# Reshaping a nanobody against an archaeal DNA-binding protein

The target was a DNA-binding protein from Archaea, or possibly one domain of it. The binding site lay mainly on helices, where aromatic and aliphatic side chains were interspersed with arginines and other polar residues.

Target sequence: MERVRLLKTRALNAYERVLDALEAGDYDWAIFLLEQAFQLLIKYILALKLGYFPRVHSISRLLEEAEEVSNEFPDFLARYRNQIAVLEDAYIASRYYPRRYREEDVRDKLEIFKELLELVERHEE

Starting nanobody (VHH): QVQLVETGGGLVQPGGSLRLSCTASGFINSYDYMTWYRQAPGKQRELVAVIRIGDGATNYTDSVRGRFTISRDNTKNMVYLQMNSLKPEDTAVYYCNVNFDPSWGQGTQVTVSS

This is the structural model for those sequences.
Amino acid sequence: MERVRLLKTRALNAYERVLDALEAGDYDWAIFLLEQAFQLLIKYILALKLGYFPRVHSISRLLEEAEEVSNEFPDFLARYRNQIAVLEDAYIASRYYPRRYREEDVRDKLEIFKELLELVERHEE
Amino acid sequence: QVQLVETGGGLVQPGGSLRLSCTASGFINSYDYMTWYRQAPGKQRELVAVIRIGDGATNYTDSVRGRFTISRDNTKNMVYLQMNSLKPEDTAVYYCNVNFDPSWGQGTQVTVSS
């Protein structure tokens, strides 16, 4: 349990680094970090409920795997598929198009992260 | 607790180079991300570089982009920060971290003379 709880702490630490980047006006950096916060958070609920998580770097694949926890996770993916695709491609986009993202892009995806956090927290029991 | 050990800091002139090294307890392939932070006197610790272990993808803050390179050596179980074209504003204690863990090592001091 303590080892699994550490996974949530790490996800929230990554989220805090996104807030730091947003405050600094480094929006491309913020989007890059937010993808990592998403991955760590989903890996947390998979580890908590299933005892394992796949070693993949796809938010979409992780949310699909989380169907074993609840249909709410693939429903979340379906609702935000386009925004999640942007996060998944952020590394490639930043290599070709520096300064591509605006503050609004970061804030919109932060709200989606908070919704995922609430979803995850409802399933911690 | 993750144990983190940073080495390679020192005193350099502006325009100089340093290579920092990091070891973490366990195998680096067991982590998803390795990172470098720095903390200048009187400032908050700031994240400056990230490497995603699975595919080697890297990214940096704007202040170090093009000058710093994060890399890994799986054979030696090491992560590095190559710092080129150093400036006085790079003066800080540098820390590595894994998976955004709450534990910290002692760090390694980098001082760039003004």

All structures and effects on binding here were computed, so they are plausible estimates rather than measurements. Residues are numbered sequentially along each chain, not by an antibody scheme. Each candidate was compared with the parent sequence, the best design up to that point, and carried changes in the nanobody's binding loops (CDRs).

## 1. Asp32→Val + Asp101→Glu + Pro102→Leu

These changes in CDR1 and CDR3 were expected to reduce affinity greatly. In the parent sequence, Asp32 formed a salt bridge with target Lys43, Asp101 paired with target Arg10, and Pro102 rested on target Leu6 and Thr9. Valine cannot form a salt bridge, but the candidate could not be placed reliably, leaving the cause uncertain.

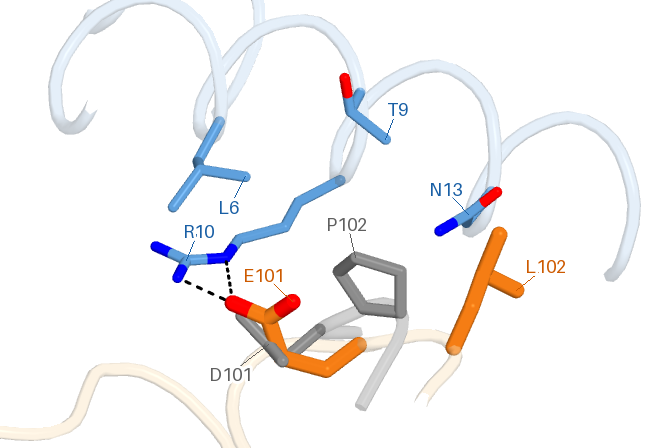
Asp101→Glu + Pro102→Leu near target Leu6, Thr9 and Arg10, with old side chains gray, new ones orange and target residues blue. Only one of the repeated predictions is pictured each time, with dashes for its possible hydrogen bonds; the discussion ignores those that don't recur across predictions.

## 2. Tyr31→Arg + Asn99→Ser + Asp101→Leu

The modelled interface deteriorated sharply. In CDR1, Arg31 gained a hydrogen bond to target His57, while Ser99 in CDR3 made a backbone hydrogen bond with target Arg10. Leu101 lay against target Leu6 and Arg10 without the former salt bridge, suggesting that nonpolar contact was a poor substitute for charge pairing.

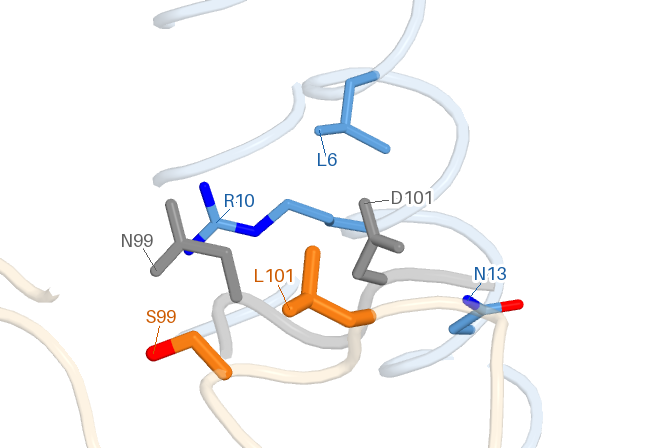
Asp101→Leu + Asn99→Ser beside target Leu6, Arg10 and Asn13.

## 3. Tyr33→Leu + Arg52→Phe + Asp55→Glu

This combination was expected to enhance affinity and became the parent sequence. In CDR2, Arg52 had paired with target Glu35; in a shifted pose, Phe52 instead settled against target Phe32, Gln36 and Tyr91, a patch that plausibly suited an aromatic ring. The longer Glu55 hydrogen-bonded to target His57, which aspartate had only grazed. Leu33 in CDR1 gave up most of tyrosine's contacts, including a hydrogen bond to target Gln39.

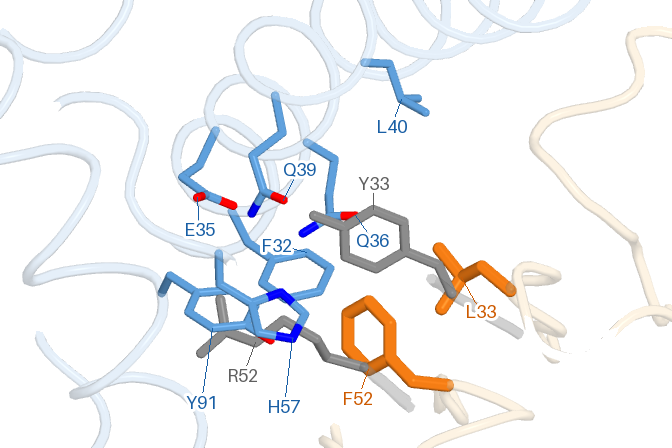
Arg52→Phe + Tyr33→Leu among target Phe32, Glu35, Gln36, Gln39 and Tyr91.

## 4. Leu33→Glu + Phe52→Met + Glu55→Ile

A large reduction in affinity was expected. Met52 still touched target Phe32 and Tyr91 but lost target Gln36, and Ile55 traded the hydrogen bond with target His57 for contact with target Tyr91. Glu33 brought a charge close to target Leu40 with no evident partner, another possible cost.

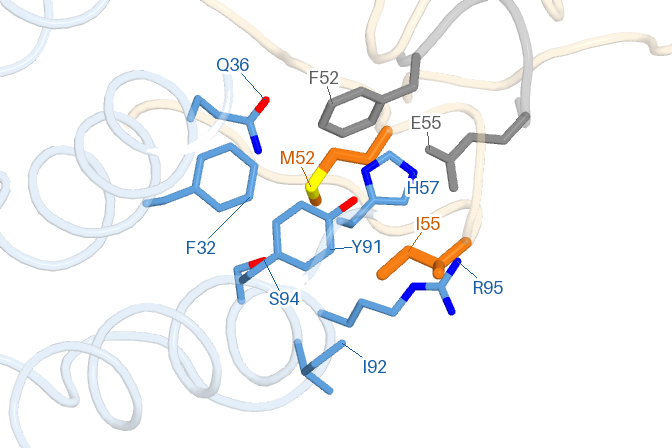
Phe52→Met + Glu55→Ile near target Phe32, Gln36, His57 and Tyr91.

## 5. Phe52→Ile + Phe100→Gln

With both rings replaced, the modelled interface deteriorated severely. Phe100 in CDR3 had nestled among target Asn13, Ala14, Arg17, Leu33, Gln36 and Leu40, while Phe52 covered the aromatic patch. No trustworthy binding geometry emerged, perhaps because so much packing was disturbed at once.

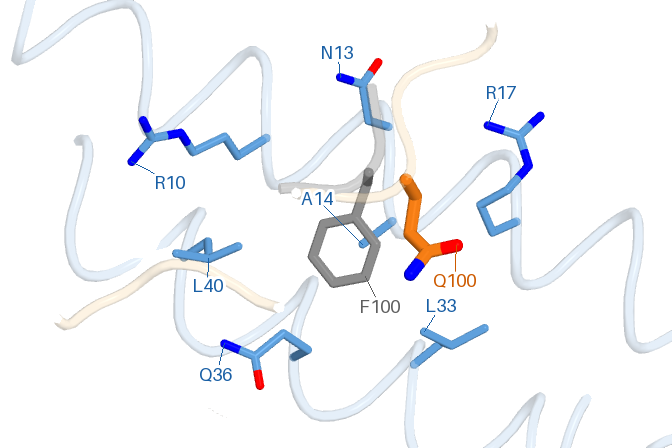
Phe100→Gln with target Asn13, Ala14, Leu33, Gln36 and Leu40.

## 6. Asn99→Leu + Phe100→Tyr + Asp101→Pro

Rewriting this stretch of CDR3 was expected to reduce affinity substantially. The nanobody moved, Leu99 lost asparagine's contact with target Arg10, and Tyr100 merely brushed target Asn13. Position 101 had no stable contact before or after, although proline may have constrained the loop's shape.

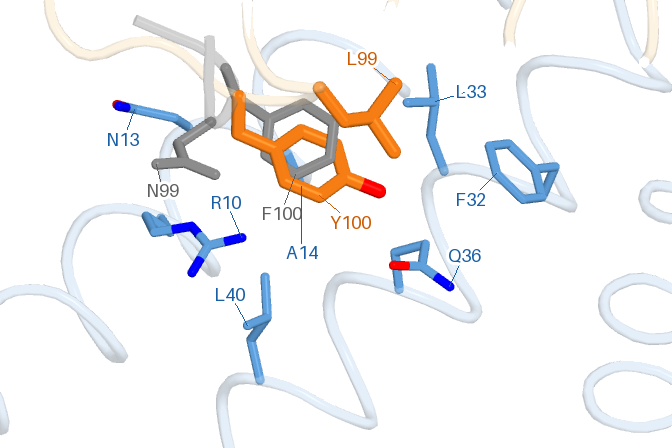
Phe100→Tyr + Asn99→Leu near target Arg10, Asn13 and Gln36.

## 7. Tyr31→Gln + Val50→Leu + Thr58→Tyr

Here the modelled interface deteriorated markedly. Gln31 lost tyrosine's packing against target Arg55. In CDR2, Leu50 met target Trp29 and Phe32 as valine had, and position 58 still only skimmed target Arg95. These modest differences did not explain the size of the decline.

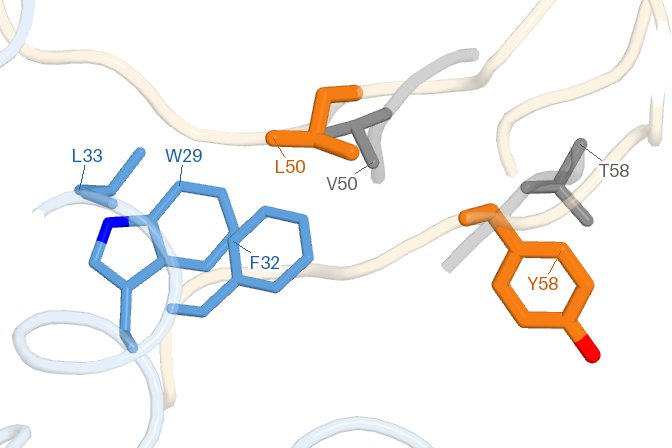
Val50→Leu + Thr58→Tyr with target Trp29, Phe32 and Leu33.

## 8. Leu33→Met + Asn59→Arg + Pro102→Gly

Affinity was expected to fall steeply. Met33 made fuller contact with target Gln36, but Arg59 in CDR2 lost asparagine's hydrogen bonds to the backbone and side chain of target Ser94. The short amide probably fitted that spot better. Gly102 remained peripheral and may have loosened CDR3.

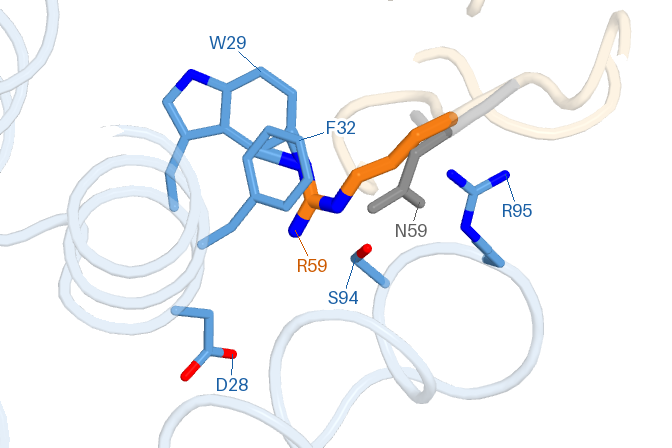
Asn59→Arg beside target Trp29, Phe32 and Ser94.

## 9. Tyr31→Trp + Phe100→Val + Pro102→Glu

These changes were expected to reduce affinity by a wide margin. Tyr31 had leaned on target Arg55, and Pro102 had lightly touched target Asn13 and Arg17. Valine was perhaps too small to reproduce Phe100's broad packing, but no dependable pose was available to check this.

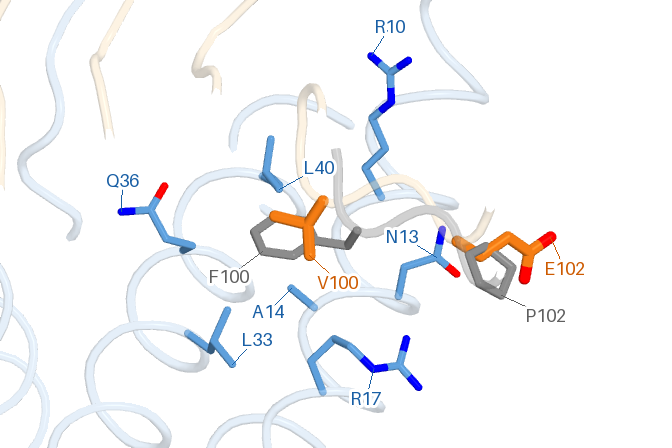
Phe100→Val + Pro102→Glu with target Asn13, Arg17, Leu33 and Leu40.

## 10. Tyr31→Val + Phe52→Tyr + Phe100→Gly

A major deterioration of the modelled interface followed. Gly100 offered only a backbone hydrogen bond to target Asn13 in place of the ring's packing, and Tyr52 lost contact with target Gln36. Val31 left target Arg55, and new CDR1 contacts with target Arg3, Leu6 and Arg10 apparently could not compensate.

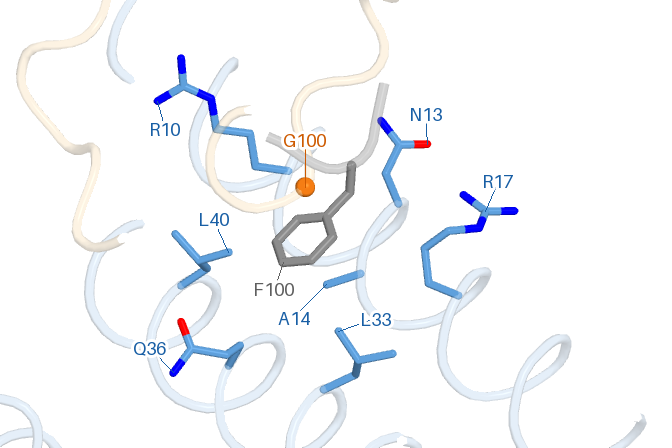
Phe100→Gly among target Asn13, Ala14, Gln36 and Leu40.

## 11. Leu33→Phe + Thr58→Ile + Phe100→Tyr

This set was expected to reduce affinity strongly. Phe33 reached target Trp29, Ile58 stayed marginal, and Tyr100 kept most of phenylalanine's packing while hydrogen-bonding to target Gln36. The cost may have arisen elsewhere, since binder Leu47 and Asn59 lost hydrogen bonds to target Trp29 and Ser94, respectively.

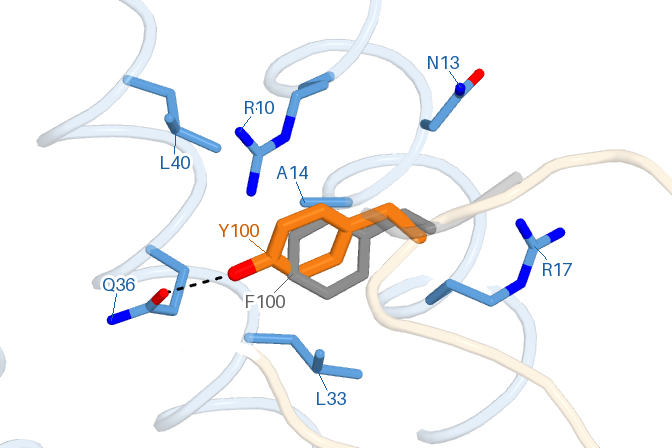
Phe100→Tyr near target Ala14, Leu33, Gln36 and Leu40.

## 12. Ser30→Leu + Glu55→Phe

The modelled interface deteriorated greatly with this pair. Leu30 lost serine's faint contact with target Arg55, and Phe55 lay against target His57 without glutamate's hydrogen bond. As the pose shifted, framework hydrogen bonds to target Glu23 and Trp29 also disappeared, so lost polar contacts were a possible cause.

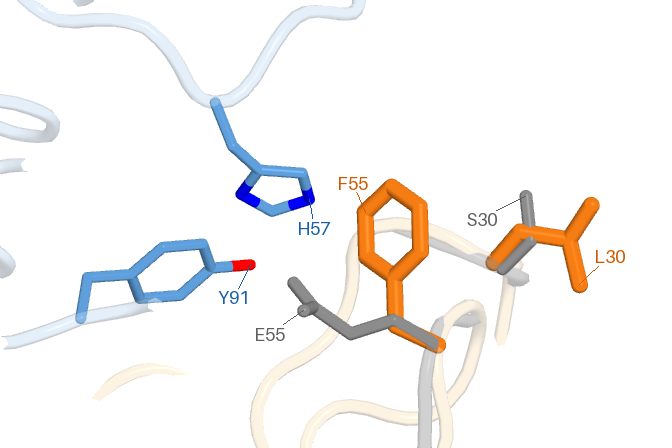
Glu55→Phe + Ser30→Leu with target His57 and Tyr91, the old binder superimposed on the new pose.

## 13. Tyr31→Asn + Asp101→Thr

Expected affinity dropped sharply. Asn31 no longer reached target Arg55, suggesting that tyrosine's ring had provided useful support, while Thr101 gained only a glancing contact with target Asn13. Farther away, binder Glu55 lost its hydrogen bond to target His57, and binder Phe100 drew away from target Leu40.

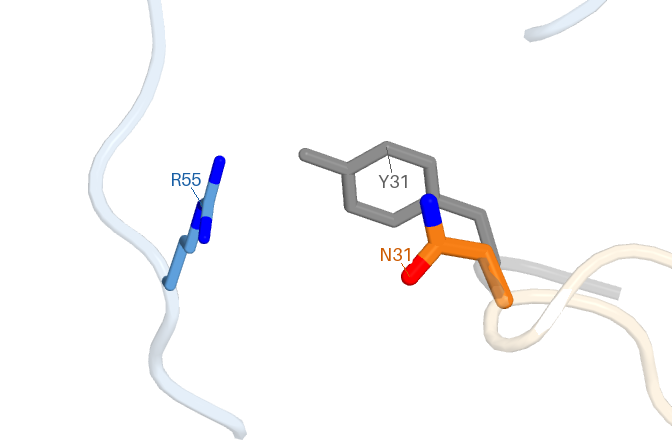
Tyr31→Asn with target Arg55.

## 14. Leu33→Phe + Glu55→Asp + Asn99→Asp

Together these changes were expected to reduce affinity. In a shifted pose, Phe33 met target Gln36, and Asp55 exchanged target His57 for a salt bridge with target Arg95. Binder Asp101 paired with target Arg10, which Asp99 scarcely reached. Binder Val50 and Phe52 lost some packing on the aromatic patch, which may have outweighed the gains.

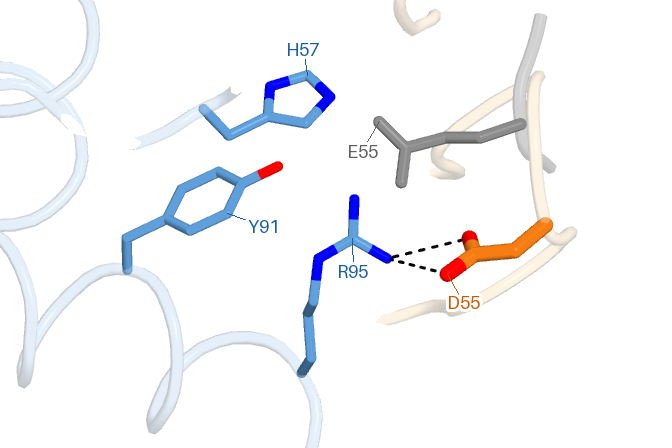
Glu55→Asp near target His57, Tyr91 and Arg95.

## 15. Gly56→Ala + Asn99→Asp + Phe100→His

The modelled interface improved, making this candidate the parent sequence. Asp99 added a salt bridge to the existing contact with target Arg10. His100 packed less widely than phenylalanine but hydrogen-bonded to target Gln36 and made a backbone bond with target Asn13. Ala56 in CDR2 had no stable contact.

The pose shifted, with packing losses like those of candidate 14. That candidate also carried Asp99, so any benefit from the aspartate probably depended on the accompanying changes.

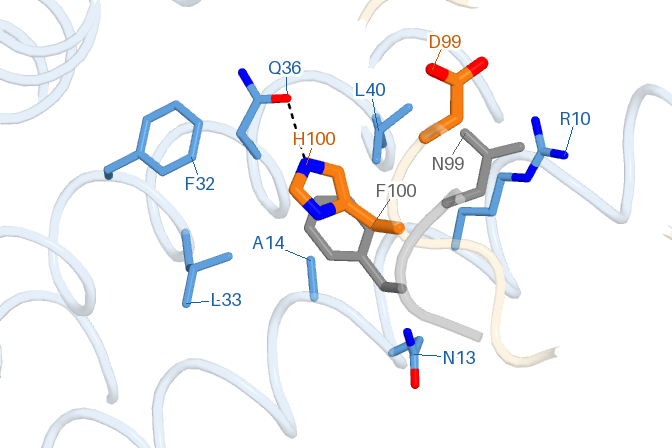
Phe100→His + Asn99→Asp beside target Arg10, Asn13, Ala14 and Gln36.

## 16. Met34→Val + Ala57→Gly

These changes were expected to enhance affinity, and both were kept. Position 34 in CDR1 made no lasting contact in either form, and position 57 in CDR2 still only grazed target Arg95. However, binder Glu55 now packed against that arginine, binder Ala56 formed a backbone hydrogen bond with it, and binder Phe52 regained target Tyr91. Glycine may have let CDR2 settle closer, though valine could also have acted indirectly.

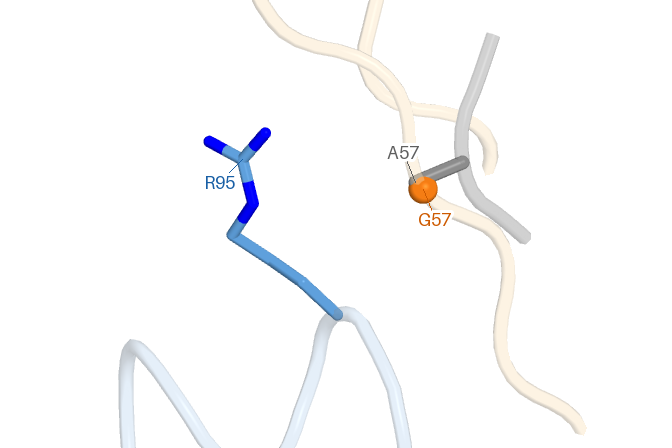
Ala57→Gly next to target Arg95.

## What the predictions favored

Candidate 16 was the best overall, with a confidently modelled interface and far better expected affinity than the start. It carried Tyr33→Leu + Met34→Val + Arg52→Phe + Asp55→Glu + Gly56→Ala + Ala57→Gly + Asn99→Asp + Phe100→His.

Final sequence: QVQLVETGGGLVQPGGSLRLSCTASGFINSYDLVTWYRQAPGKQRELVAVIFIGEAGTNYTDSVRGRFTISRDNTKNMVYLQMNSLKPEDTAVYYCNVDHDPSWGQGTQVTVSS

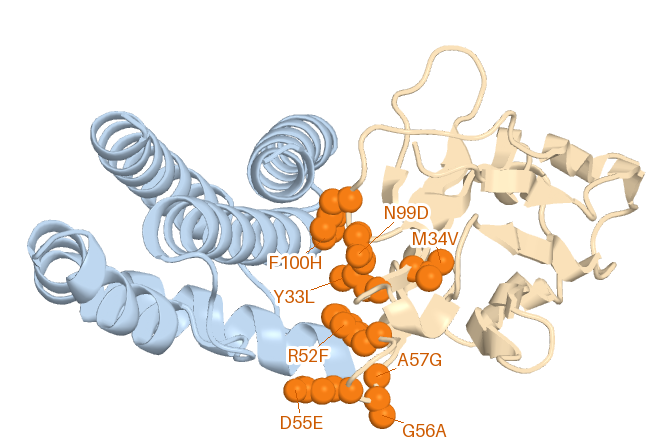
The whole final complex, with the target pale blue, the binder pale orange and side chains that differ from the start as orange spheres.

No change was tested alone, so individual preferences remained inferences. The predictions favored a nonpolar centre, with binder Leu47 and Val50 on target Trp29 and a phenylalanine at binder position 52 against target Phe32 and Tyr91. Around it, they favored acids facing arginines: binder Glu55 for target Arg95, binder Asp62 for target Arg100, and binder Asp99 and Asp101 for target Arg10. A short amide at binder position 59 suited target Ser94, a compact polar ring at binder position 100 suited target Ala14 and Gln36, and glycine at binder position 57 may have helped CDR2 fit.

The predictions disfavored combinations that removed the ring at binder position 52 or 100, put tyrosine at either, made position 55 nonpolar, or replaced binder Tyr31 or Asn59. They also generally disfavored new local contacts that came at the expense of the backbone hydrogen bond between framework Leu47 and target Trp29.